# A Nanobody on a Helical Prophage Protein: Reading a Mixed Greasy and Charged Surface

The target is a prophage protein from Enterobacteriaceae, possibly one domain of it. The binder is a nanobody, which meets its target mainly through three loops, CDR1 to CDR3. Each mutation's effect here comes from comparing the interface scores of modelled complexes; structures and outcomes alike are computed, not measured.

Target sequence: MRDDRFNSLKQEFSGVPDDAADALSSISEIMRVAFFFLCTDERRDTGLNILDIAANYADFVTEAVLRKTTDGD

Starting binder sequence: QVQLVETGGGLVQPGGSLKLSCAASGSISDLLAVGWYRQAPGKQRELVATMTRRVTYISEDSVKGRFTISRDNAKNTVYLQMNSLKPEDTAVYYCNAPIYRDSIEEYWGQGTQVTVSS

Structure prediction before any mutation:
């Protein structure tokens, strides 16, 4: 991942968990909220936007974990 | 069973601010999301903002930068801070919480009136 993308995600997800276990729990919650909205026609666009947040959060946590393990050598 | 009670509505001048509160009878840590909807006269109810435990979403471009959603778990309360209010923000504001996991159900508050007028 490019550093400018990672820094943008880091700013977007400031103050949220970046460890795999807590982040996965949070991602699961966000995805269930997105699924609820996607099942409602009048709220489908909201569901898509929230699902995009979940995907970006997963990208952030994946890169944050990889960078920590590389730095921790 | 969760009960949601909204407070903080009222009459305010254009450019003013209000902070809405949504108090839950249960722990808000057990809810997947808590959000705010609004319904103006003659219009459909629309999502304004929602948040999970950690992540927020503001649905309308016209309120981005003016409205902020937050939560205080110690007070079991979710807030909607509304700044730079416009007459177009006049509506009944409802708190809403969808149930997570094994049931599809939503909890709604009774609503609080926000009126932005000269």
């Amino acid at each position: 991942m490019r550093d400018d993308r990672f820094n943008s995600l880091k700013q977007e997800f400031s103050g949220v968990p970046d460890d795999a276990a807590d982040a996965l729990s949070s991602i699961s919650e966000i995805m269930r909220v997105a699924f609820f909205f996607l099942c409602t026609d009048e709220r489908r666009d909201t569901g898509l936007n929230i699902l995009d947040i979940a995907a970006n959060y997963a990208d952030f946590v994946t890169e944050a974990v990889l960078r920590k393990t590389t730095d921790g050598d | 069973q969760v009960q949601l009670v909204e407070t903080g509505g009222g009459l305010v001048q254009p450019g003013g601010s209000l902070k809405l509160s949504c108090a839950a009878s249960g722990s808000i840590s057990d809810l997947l999301a808590v959000g705010w909807y609004r319904q103006a006269p003659g219009k459909q109810r629309e999502l304004v903002a929602t948040m999970t435990r950690r992540v927020t979403y503001i649905s309308e471009d016209s309120v981005k930068g003016r409205f902020t959603i937050s939560r205080d778990n110690a007070k079991n309360t979710v807030y909607l801070q509304m700044n730079s209010l416009k007459p177009e923000d006049t509506a009944v504001y409802y708190c809403n919480a969808p149930i997570y996991r094994d049931s599809i159900e939503e909890y709604w508050g009774q609503g609080t009136q926000v009126t932005v007028s000269s």

The site is mostly helical, and its chemistry is mixed. Target residues I30, V33, F36, F37, I50 and I53 offer greasy surface, while E29, R32 and R43 carry charge among them. A binder has to cover the first group without leaving the second unanswered.

In the starting model, CDR2 residue R53 forms a salt bridge with the target's E29, and CDR3 residue E106 forms one with R43. Binder Y57, in CDR2, lies against N49, I50 and I53 and hydrogen-bonds to N49. Binder P98, in CDR3, rests on F36, and A33, in CDR1, sits against V33.

## 1. T50V and R53P

It is binding to the target that is assessed for the T50V, R53P variant, and the variant is predicted to bind less strongly than the best design so far, which is still the starting one. Both positions are in CDR2. T50 only grazes the target's I50, whereas R53 lies against E29 and pairs with its charge. The model does not place the variant reliably, so its new contacts cannot be read. A likely factor is that proline has no charge to offer E29, though the two mutations are not separated. The starting design is kept.

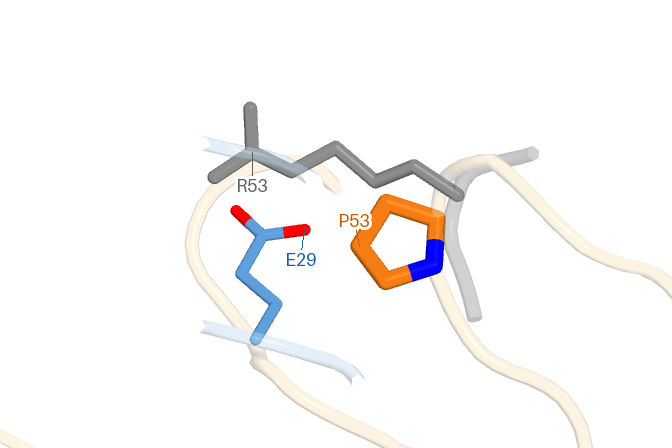
Close-up of R53P beside target residue E29, with the old side chain in gray, the new one in orange and the target in blue. Each close-up shows one of several predicted models, with close polar atoms joined by dashes; the discussion ignores those that don't recur across predictions.

## 2. A33Y

Here's my read on A33Y: probably a loss in affinity, as far as the model can tell. A33 is a small CDR1 residue resting against the target's V33. Tyrosine is far larger, and the predicted pose is too uncertain to show where its ring goes. The simplest inference is that the space beside V33 suits a small side chain better than a bulky one. The starting design stays in place.

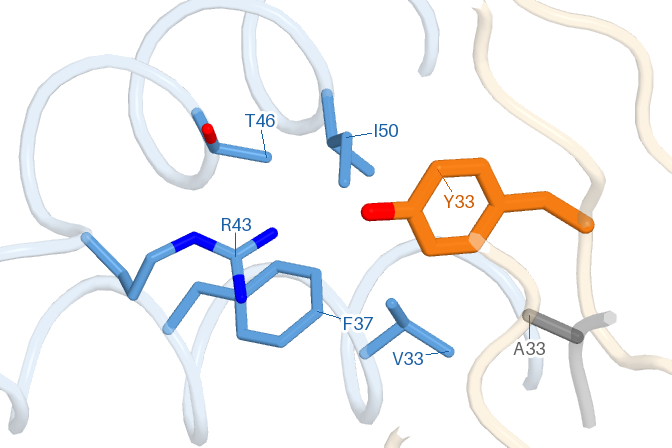
Close-up of A33Y with target residues V33, F37, R43, T46 and I50.

## 3. Y57P and P98Y

Affinity after Y57P and P98Y stands, by prediction, far below that of the best design so far. Y57 contributes its CDR2 ring to N49, I50 and I53 of the target, plus the hydrogen bond to N49. P98 touches F36 from CDR3. The variant's own pose is not dependable. Proline at 57 has neither an aromatic ring nor a hydroxyl, which may explain much of the drop, but P98Y came with it and could share the blame. Neither mutation is carried forward.

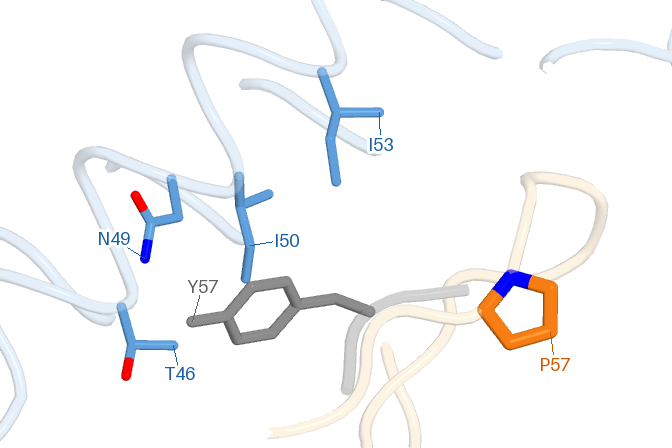
Close-up of Y57P, laid onto the earlier design's pose, with target residues T46, N49, I50 and I53.

## 4. T52M and I99E

Here is the call for T52M with I99E: predicted binding is up, and by a large margin. In CDR2, T52 touches only the target's I30; M52 reaches I30, V33 and I50. Position 99, in CDR3, has no lasting contact with the target before or after. Nearby, R53 gains a hydrogen bond to S25, R54 settles against S26 and V55 meets F13. Methionine's longer, greasy side chain plausibly suits this patch, but the pair was tested together, so the gain cannot be assigned to either mutation. Both are carried forward.

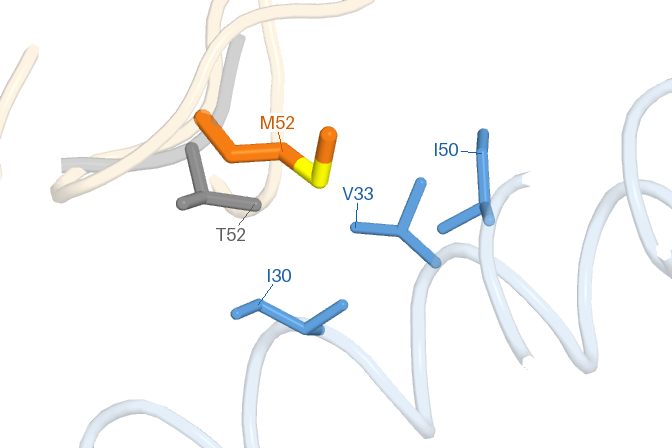
Close-up of T52M with target residues I30, V33 and I50.

## 5. P98L and E106I

According to the prediction, P98L and E106I together make the binder worse at holding the target. L98 keeps the contact that P98 made with the target's F36. I106 also stays against F36, but the salt bridge between E106 and R43 is gone, and A33 loses its contact with V33. Isoleucine cannot answer the positive charge of R43, which is a reasonable explanation for the loss. This test alone cannot clear or condemn P98L. The design from step 4 remains the best so far.

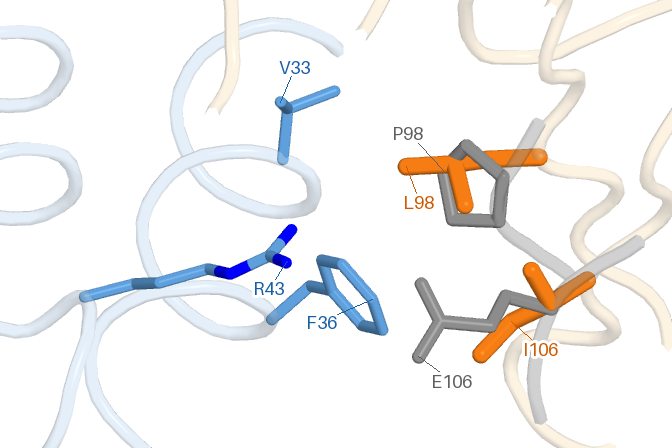
Close-up of P98L and E106I with target residues V33, F36 and R43.

## 6. M52T, R54Y and I104L

Within the binder, the combined M52T, R54Y and I104L change increases its predicted affinity for the target. M52T restores the original threonine, which now lies against E29 instead of I30, V33 and I50. In CDR2, R54 touches P17 and S26, while Y54 covers V16 and P17. In CDR3, I104 has no lasting contact, but L104 meets C39. V55 trades F13 for the target's Y57, and A33 loosens from V33. An aromatic ring against V16 and P17 is a plausible benefit, though the three mutations cannot be told apart. All three are carried forward.

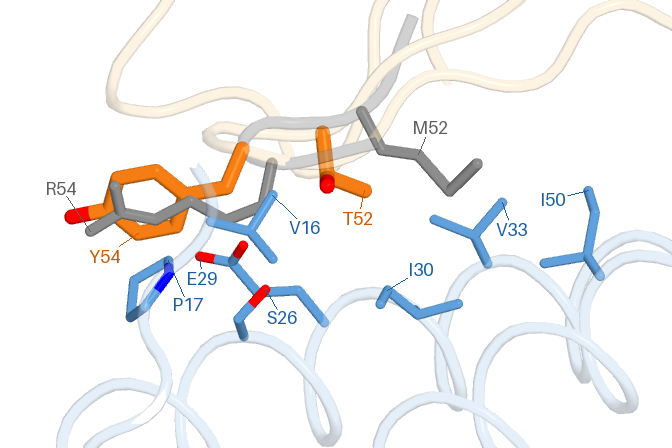
Close-up of M52T and R54Y with target residues V16, P17, S26, E29, I30, V33 and I50.

## 7. A33L and E106Q

It is binding to the target that is assessed for the A33L, E106Q variant, which is predicted to bind far less strongly than the best design so far. A33 now has only a light touch on V33, and E106 holds its place against F36 and its salt bridge with R43. The variant's pose is unclear. Glutamine is close to glutamate in size but uncharged, so a lost salt bridge is one likely cost; the larger leucine in CDR1 may be another. The design from step 6 is kept.

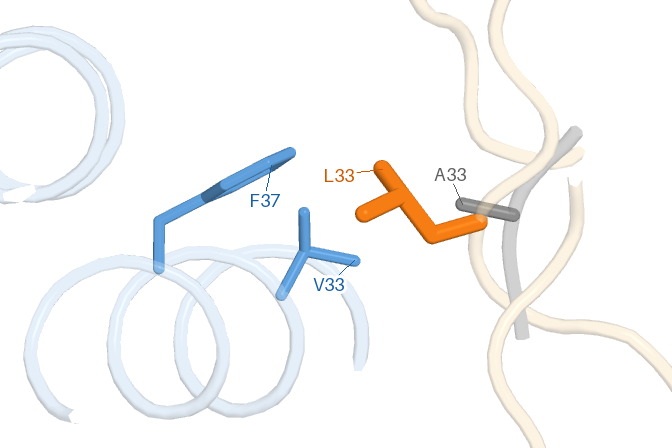
Close-up of A33L, laid onto the earlier design's pose, with target residues V33 and F37.

## 8. Y54L

Here's my read on Y54L: probably a loss in affinity, going by the model. Y54 spans the target's V16 and P17 from CDR2. L54 keeps P17 but lets go of V16, while L104, over in CDR3, picks up F36. That added contact evidently does not make up the difference. Leucine is greasy but smaller than tyrosine and lacks its ring, so it probably covers this loop less well. Y54 stays.

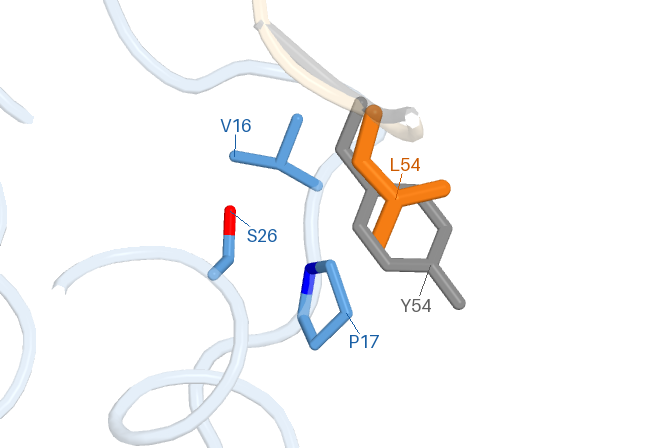
Close-up of Y54L with target residues V16, P17 and S26.

## 9. A33I, E105S and E106D

Affinity after A33I, E105S and E106D is predicted to stand far below that of the best design so far. A33 and E105 have only slight contact, with V33 and F36 respectively. E106 does more, resting on F36 and pairing with R43. No trustworthy pose emerges for the variant. Aspartate keeps the negative charge but is shorter, so it may reach R43 less well. With three mutations at once, that remains a suggestion. None is carried forward.

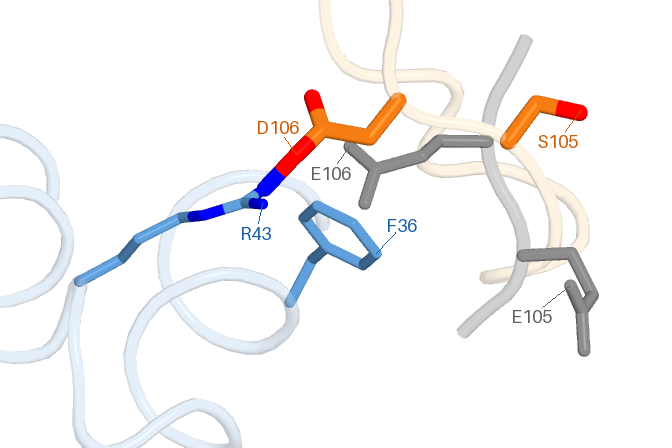
Close-up of E105S and E106D with target residues F36 and R43.

## 10. R53N, Y57D and E106V

Here is the call for R53N, Y57D and E106V: predicted binding is sharply down. The mutations strike three well-used positions. R53 pairs with the target's E29 and hydrogen-bonds to S25; Y57 covers T46, N49, I50 and I53 and hydrogen-bonds to N49; E106 pairs with R43. The new contacts cannot be read with confidence. The replacements remove both charges that answer the target, along with the tyrosine ring, so a large loss is unsurprising, but its shares are unknown. The design from step 6 stands.

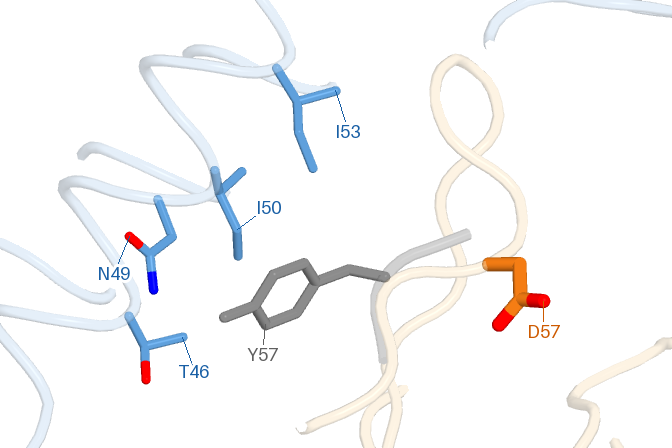
Close-up of Y57D, laid onto the earlier design's pose, with target residues T46, N49, I50 and I53.

## 11. L32A, R53M and P98W

According to the prediction, L32A, R53M and P98W together make the binder much worse at holding the target. In CDR1, L32 lies against E29, R32 and V33; A32 keeps only a faint touch on E29. M53 also just grazes E29, without the salt bridge or the hydrogen bond to S25. W98 does gain surface, covering F36 and F37, and L104 swaps C39 for F36. The extra aromatic contact seems not to repay what CDR1 and CDR2 give up. None of the three is kept.

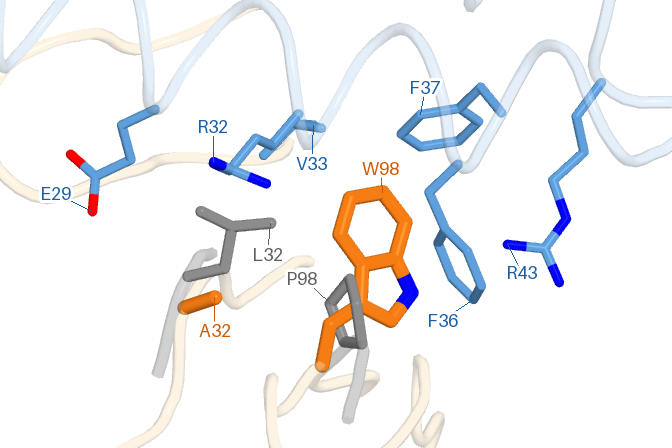
Close-up of L32A and P98W with target residues E29, R32, V33, F36, F37 and R43.

## 12. P98L

Within the binder, the P98L change increases its predicted affinity for the target. P98 touches only F36, while L98 reaches both V33 and F36. L104 moves from C39 to F36, and Y37, a framework residue, loses its packing against R43. Leucine's flexible, greasy side chain plausibly fits between these two nonpolar residues. This mutation is tested alone here, so the gain is its own. Step 5 paired it with E106I and fell, which points suspicion at E106I, although the surrounding design has since changed. L98 is carried forward.

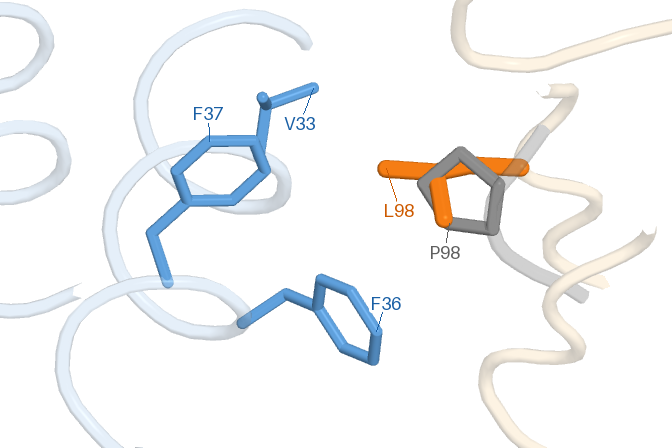
Close-up of P98L with target residues V33, F36 and F37.

## 13. Y57S

It is binding to the target that is assessed for the Y57S variant, and the variant is predicted to bind far less strongly than the best design so far. Y57 covers T46, N49, I50 and I53 and hydrogen-bonds to N49; S57 has no lasting contact at all. Its neighbors shift too: T52 and R53 lose packing against E29, and R53 loses its hydrogen bond to S25. Small gains by A33, Y37 and Y54 do not compensate. Serine is simply too small to replace the ring, the likeliest reason for the fall. Y57 stays.

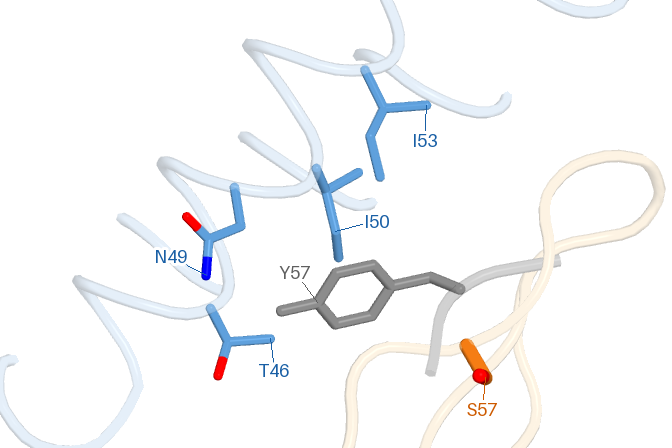
Close-up of Y57S with target residues T46, N49, I50 and I53.

## 14. Y57S and E106I

Here's my read on Y57S with E106I: probably a large loss in affinity, again by prediction. The pose is unreliable, so only the old contacts can be discussed: Y57 on its patch around N49, and E106 against F36 and paired with R43. Since Y57S alone already does severe predicted damage, it could account for the result, and what E106I adds cannot be told. The design from step 12 is kept.

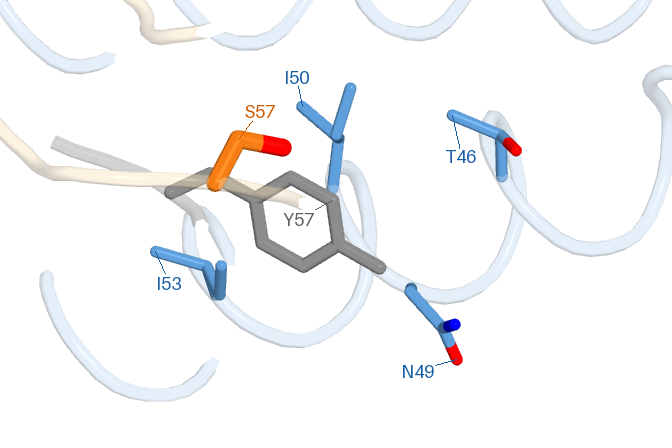
Close-up of Y57S, in the variant that also carries E106I, with target residues T46, N49, I50 and I53.

## 15. T52K, Y54P and Y57E

Affinity after T52K, Y54P and Y57E stands far below that of the best design so far, according to the model. All three sit in CDR2, where T52 lies against E29 and I30, Y54 against P17, and Y57 across T46, N49, I50 and I53. The variant's placement is uncertain. Two aromatic rings vanish at once, and a charged glutamate faces a partly greasy patch, which probably hurts. The mutations are not separated, and none is carried forward.

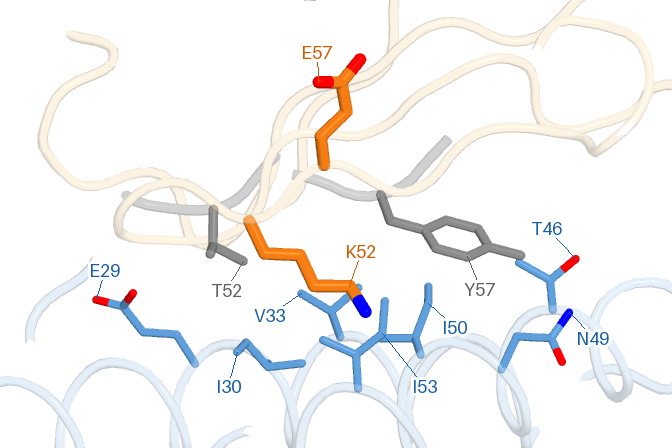
Close-up of T52K and Y57E, laid onto the earlier design's pose, with target residues E29, I30, V33, T46, N49, I50 and I53.

## 16. Y57F

Here is the call for Y57F: predicted binding is flat. F57 keeps every packing contact of Y57, with T46, N49, I50 and I53, and loses only the hydrogen bond to N49. Phenylalanine is tyrosine without the hydroxyl, so the ring seems to do most of the work here and the hydrogen bond little. With no gain to show, the mutation is not adopted.

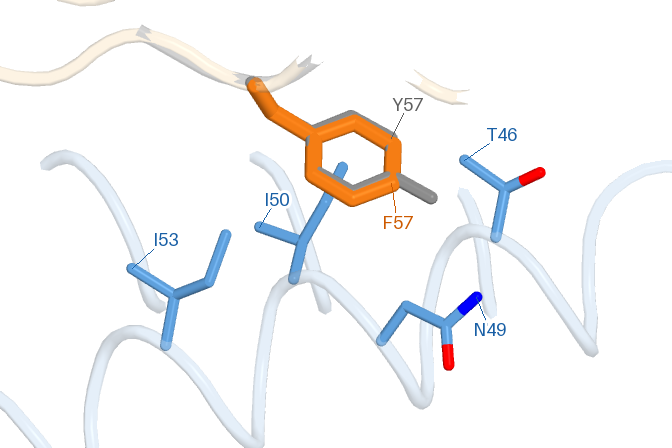
Close-up of Y57F with target residues T46, N49, I50 and I53.

## The best design

The best design is the one reached at step 12. It differs from the start by R54Y, P98L, I99E and I104L, and its predicted binding is far stronger.

Final binder sequence: QVQLVETGGGLVQPGGSLKLSCAASGSISDLLAVGWYRQAPGKQRELVATMTRYVTYISEDSVKGRFTISRDNAKNTVYLQMNSLKPEDTAVYYCNALEYRDSLEEYWGQGTQVTVSS

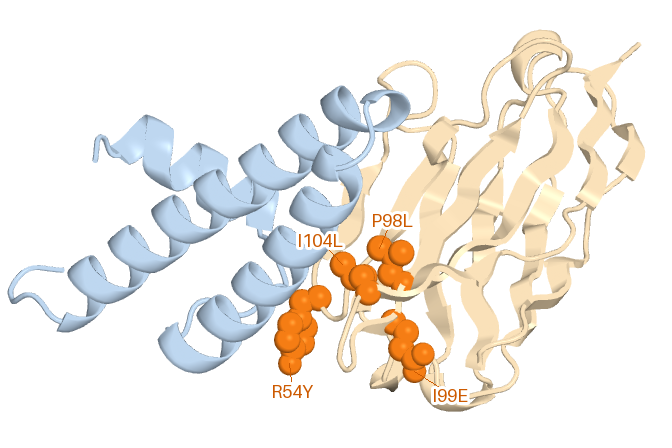
The whole final complex, with the target in pale blue, the binder in pale orange and the side chains that differ from the start as orange spheres.

## What this target wants from a binder

The predictions favor an aromatic ring at binder position 57, lying over T46, N49, I50 and I53. Tyrosine and phenylalanine serve equally; serine alone is very costly, and variants with proline, aspartate or glutamate there also fall far.

At position 98 they favor leucine, which reaches V33 and F36. Tyrosine and tryptophan appear only in losing combinations, so their own effects are unknown. At position 54, tyrosine suits V16 and P17 better than leucine does.

Charge should be answered with charge: R53 for E29, and E106 for R43. Every variant that replaces either one is predicted to be worse, but always alongside other mutations, so these are sensible choices to keep rather than proven needs.

Position 33 is best left small. Tyrosine alone is harmful there, and leucine and isoleucine appear only in poor combinations. L32 is worth keeping for its contacts with E29, R32 and V33, though its loss was never tested alone. Position 52 is less settled, since both threonine and methionine occur in improved designs.

Above all, avoid trading the ring at 57 for something small or charged, and be wary of giving up a charge pair for more greasy surface.